Student: What surface does this minibinder cover on its target, ribosomal RNA large subunit methyltransferase H from Candidatus Glassbacteria?

Target: MFYRNPVEKFRLLSAQEQAGRGRSDVEIVIVCVGRVRENNLTALCHDYAGRIERCGHAVKVIEVKEEPGGRPDDLVVGRESARLAERIPAGAWTVAMDLRGQVMTSRKFAAGFGRLVERGTRSVCFLIGGPLGLSADLLASCRQRLALSRMTLTHEMARLLLLEQLYRANTIIRGEPYHK

Starting binder: SGEAARAMRRLIEFFRRAAREEGPEAAAYLAEPLRDIAERLYSDLGSVSREQYEAFEREIERIERRR

Tutor: Two binder helices lie across a hydrophobic patch that includes target L44, M151, M157 and L160, bordered by polar and charged residues. Every structure and binding outcome here is computed, not measured.

Student: The first round changes the binder by A4->L + E21->R + L41->F + S47->G. A4 and E21 graze target N40 and M151 respectively, binder L41 rests on target N40 and L44, and S47 hydrogen-bonds to that N40. What happens?

Tutor: It underperforms badly in silico. No reliable pose emerges, and no single swap can be blamed.

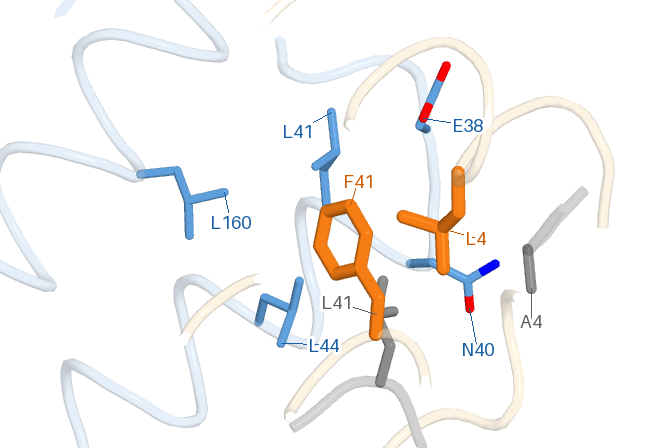
Binder L41->F and A4->L near target N40, L41 and L44, with old side chains gray, new ones orange and target residues blue. The close-ups each come from a single predicted structure, whose polar contacts are dashed; a bond that most other predictions lack is treated as absent in the text.

Student: What about E22->K? The glutamate hydrogen-bonds to target S149 and the backbone of R150 and M151.

Tutor: That is predicted to diminish binding. Lysine only leans on target M151, probably because it cannot accept hydrogen bonds as glutamate does.

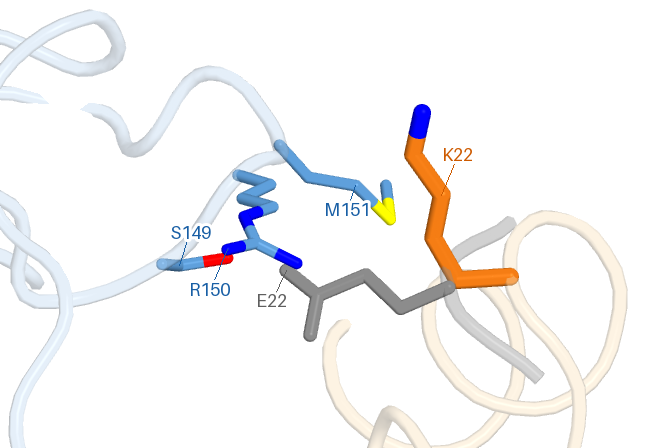
E22->K beside target S149, R150 and M151.

Student: And R10->I, where arginine forms a salt bridge with target E156?

Tutor: It outperforms the start in silico and becomes the working design. Isoleucine meets target L41, suggesting that hydrophobic contact is worth more here than the charge pair.

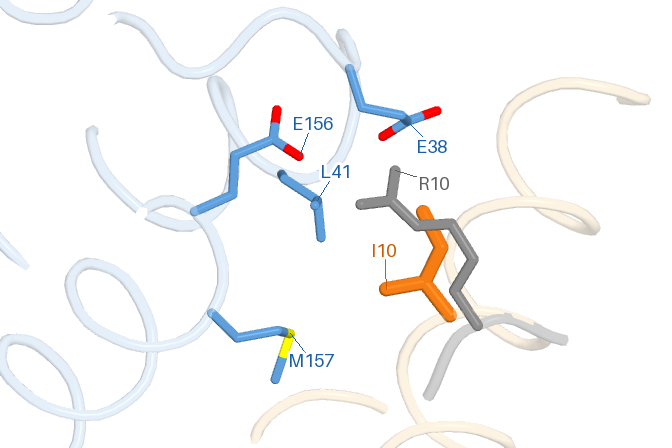
R10->I near target L41, E156 and M157.

Student: E3 has a backbone hydrogen bond with target N40. Does E3->Q matter?

Tutor: The score is essentially level, so E3 stays. The bond persists, presumably because it needs no particular side chain.

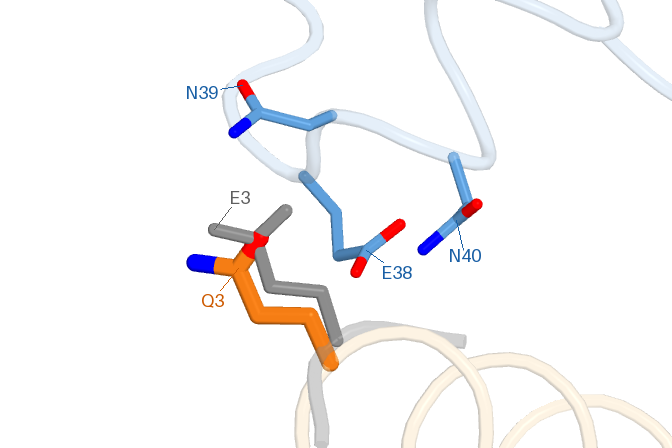
E3->Q beside target E38, N39 and N40.

Student: How does E22->R fare, replacing the glutamate bonded to the target's S149–M151 loop?

Tutor: It is far inferior by the score. Arginine keeps a bond to the target's R150 backbone but loses those to S149 and M151. Like lysine, it probably suits this loop poorly, bringing positive charge near R150.

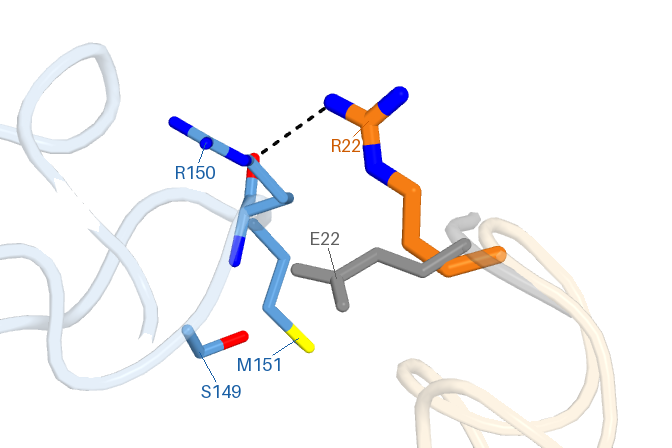
E22->R with target S149, R150 and M151.

Student: Next is R40->I. The arginine lies against target Y48, close to target R51.

Tutor: This is predicted to boost binding and is kept. Isoleucine contacts target L44, Y48 and R51, likely relieving charge repulsion while extending hydrophobic cover.

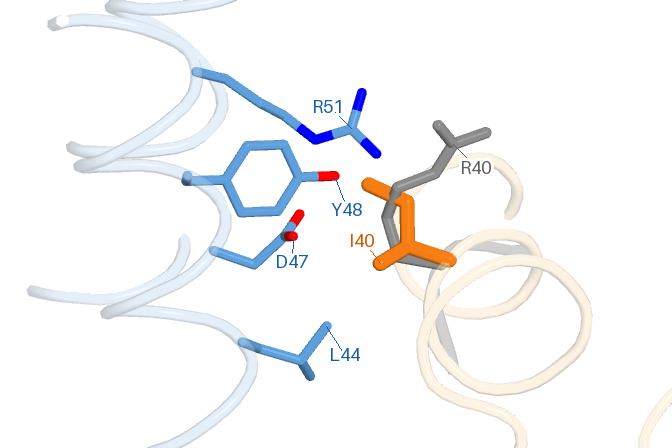
R40->I among target L44, Y48 and R51.

Student: What of S47->R, at the loop serine that hydrogen-bonds to target N40?

Tutor: Superior by the score, it joins the working design. Arginine retains the bond and also lies along target N40 and A43, so its longer reach may explain the gain.

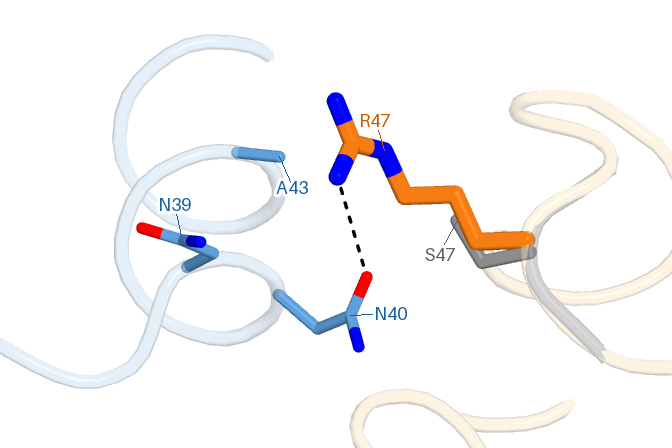
S47->R near target N39, N40 and A43.

Student: Then comes L11->F + P33->S + I37->M + E39->R. L11 touches target M157, and P33 skims target E164, Q165 and R168. I37 sits against target L44, Y48, L160 and E164, while E39 hardly reaches target K180.

Tutor: The combination outperforms the working design in silico, and all four carry forward. F11 spreads over target L41, L44, M157 and L160, S33 hydrogen-bonds to target E164 and Q165, M37 adds target L161, and R39 just brushes target Y178. Fuller packing and new polar bonds could both help, but their effects cannot be separated.

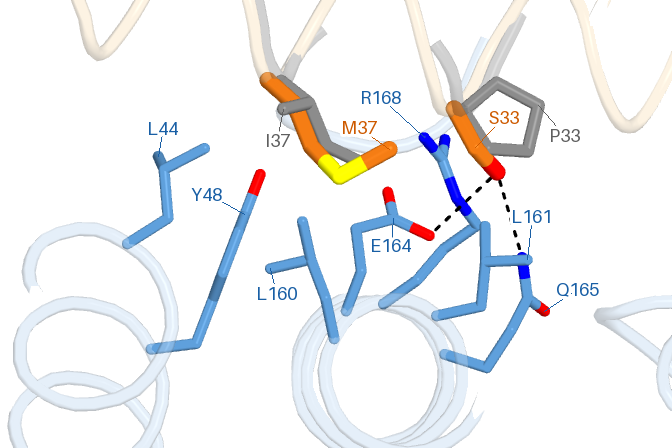
I37->M and P33->S with target Y48, L161, E164 and Q165.

Student: E32 makes a salt bridge with target R168. What does E32->N do?

Tutor: Predicted binding hardly changes, and E32 remains. Asparagine nearly loses touch with R168, so that bridge seems dispensable, perhaps because binder D36 also pairs with this arginine.

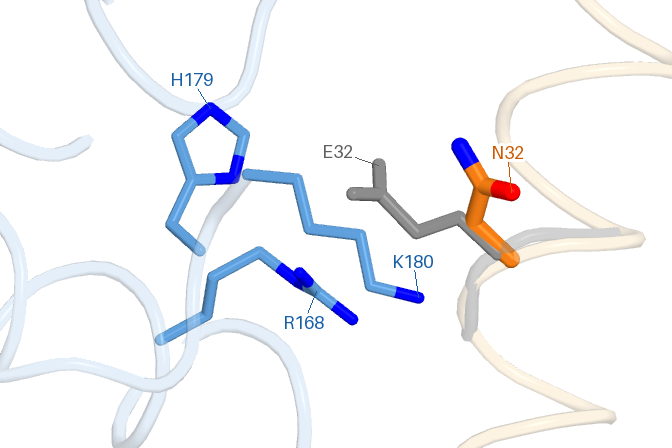
E32->N near target R168, H179 and K180.

Student: And E3->N? E3 now hydrogen-bonds to target N39, besides its backbone bond with target N40.

Tutor: The two designs are about even in silico, so the swap is dropped. Asparagine keeps only the backbone bond, implying that the N39 contact adds little.

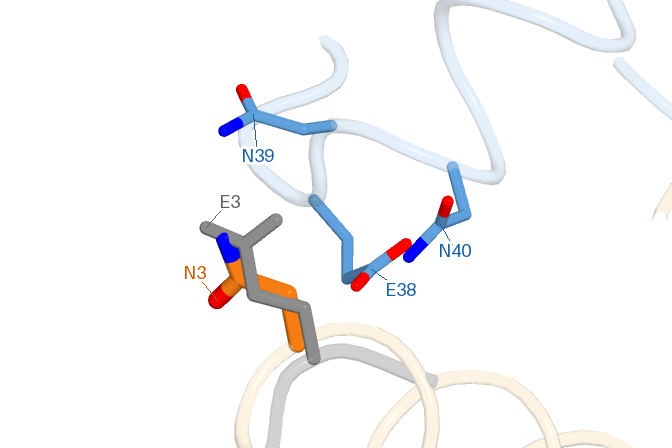
E3->N beside target E38, N39 and N40.

Student: F14 nestles among target M151, L153, M157 and L161. How about F14->W?

Tutor: Binding is predicted to diminish sharply. Tryptophan gains target S149 and a bond to the T152 backbone but loses L161. The larger ring may fit poorly and shift its helix, since binder E3 and I10 lose contacts too.

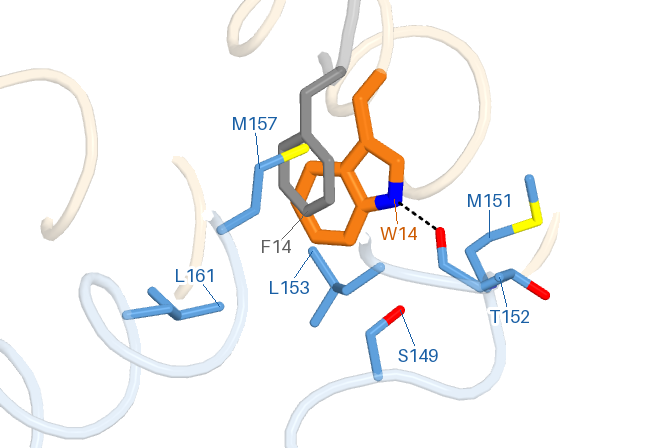
F14->W among target M151, T152, L153, M157 and L161.

Student: The next round is R6->Y + A18->Y + E22->D + L41->I. R6 touches target E38, A18 touches target M151, E22 bonds to target S149 and R150, and binder L41 meets target N40 and L44.

Tutor: It underperforms heavily in silico. Y6 keeps target E38 and Y18 adds target S149, but I41 loses target N40 and D22 holds no lasting contact. Aspartate may be too short for the loop, though any of the four could contribute.

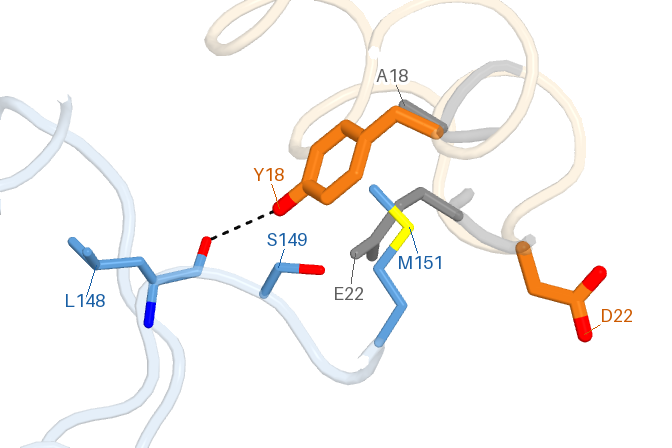
E22->D and A18->Y near target L148, S149 and M151, with the old binder overlaid on the new pose.

Student: What about M37->R? Methionine contacts target L44, Y48, L160, L161 and E164.

Tutor: By the score it is greatly inferior. The binder has no dependable placement, plausibly because burying a charge among those leucines is costly.

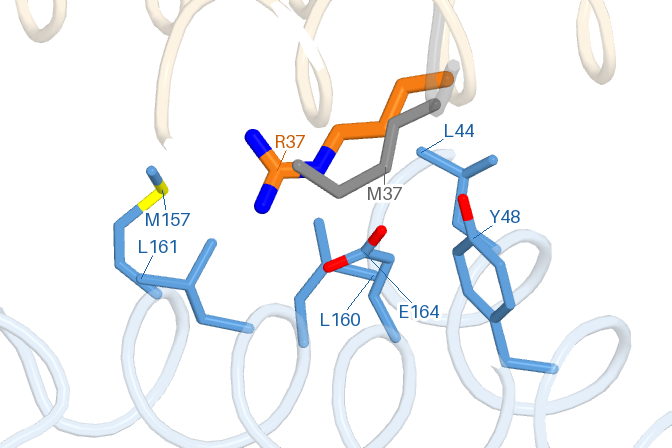
M37->R amid target L44, Y48, L160 and L161.

Student: L34 only grazes target M157. How does L34->R turn out?

Tutor: Predicted binding falls steeply, and the pose is uncertain. So slight a contact doesn't explain that; leucine may instead support the binder's own fold.

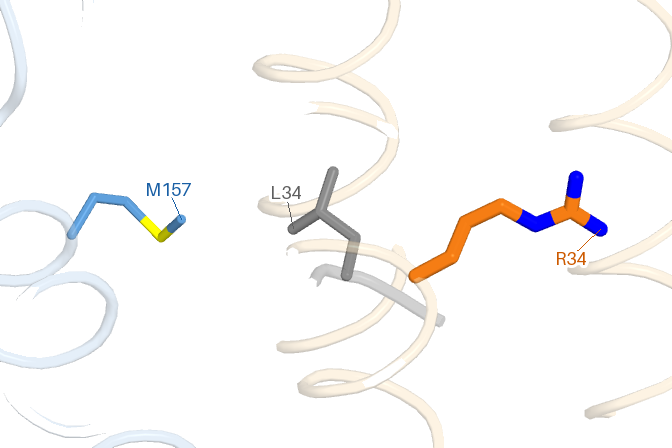
L34->R near target M157, with the variant overlaid on the earlier pose.

Student: And A7->G, where alanine rests on target N40?

Tutor: It underperforms in silico. Glycine scarcely reaches target N40 and L41, and losing the methyl group may both weaken packing and loosen the helix.

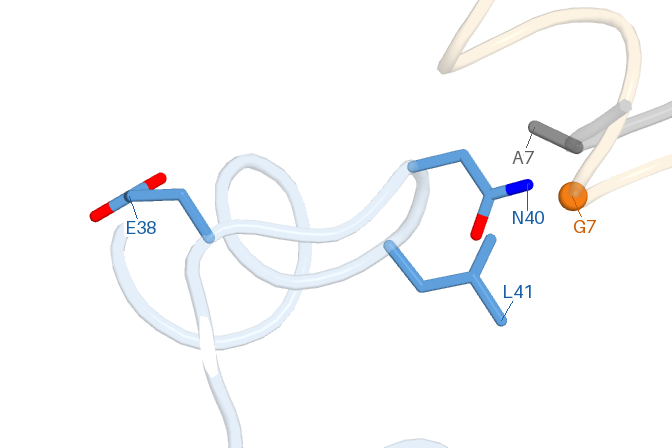
A7->G beside target E38, N40 and L41.

Student: What does A7->N do at that same contact with target N40?

Tutor: It is predicted to diminish binding greatly. Asparagine touches target L41 instead, and binder E3 loses its bonds to target N39 and N40. Taken with glycine, this suggests a snug site suited to a small, helix-favoring residue.

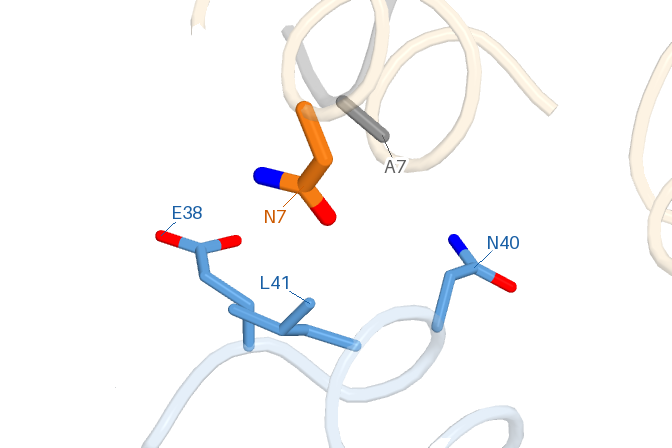
A7->N with target E38, N40 and L41.

Student: Which design comes out best overall?

Tutor: The one carrying R10->I + L11->F + P33->S + I37->M + E39->R + R40->I + S47->R. It is far superior to the start by the score, with a confidently predicted interface.

Final binder: SGEAARAMRIFIEFFRRAAREEGPEAAAYLAESLRDMARILYSDLGRVSREQYEAFEREIERIERRR

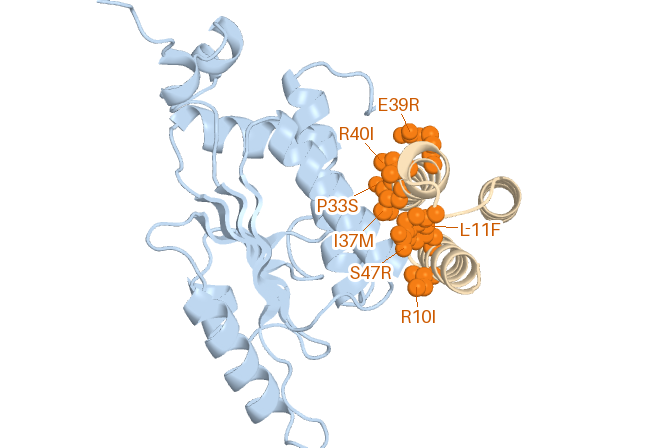
The final complex, with the target pale blue, the binder pale orange and side chains that differ from the start as orange spheres.

Student: So what does this target want from a binder?

Tutor: The predictions favor a hydrophobic center, with binder I10, F11, F14, M37 and I40 covering target L41, L44, Y48, M151, M157, L160 and L161. Around it, they favor glutamate at binder position 22 for the target's S149–M151 loop, alanine at 7 and arginine at 47 against target N40, and perhaps serine at 33 for target E164 and Q165. Support for F11, S33 and M37 comes only from a combined swap. Binder positions 3 and 32 tolerate the amides tried.

They disfavor positive charge at binder positions 22, 34 and 37, tryptophan at 14, and glycine or asparagine at 7, and they prefer isoleucine to arginine at both 10 and 40.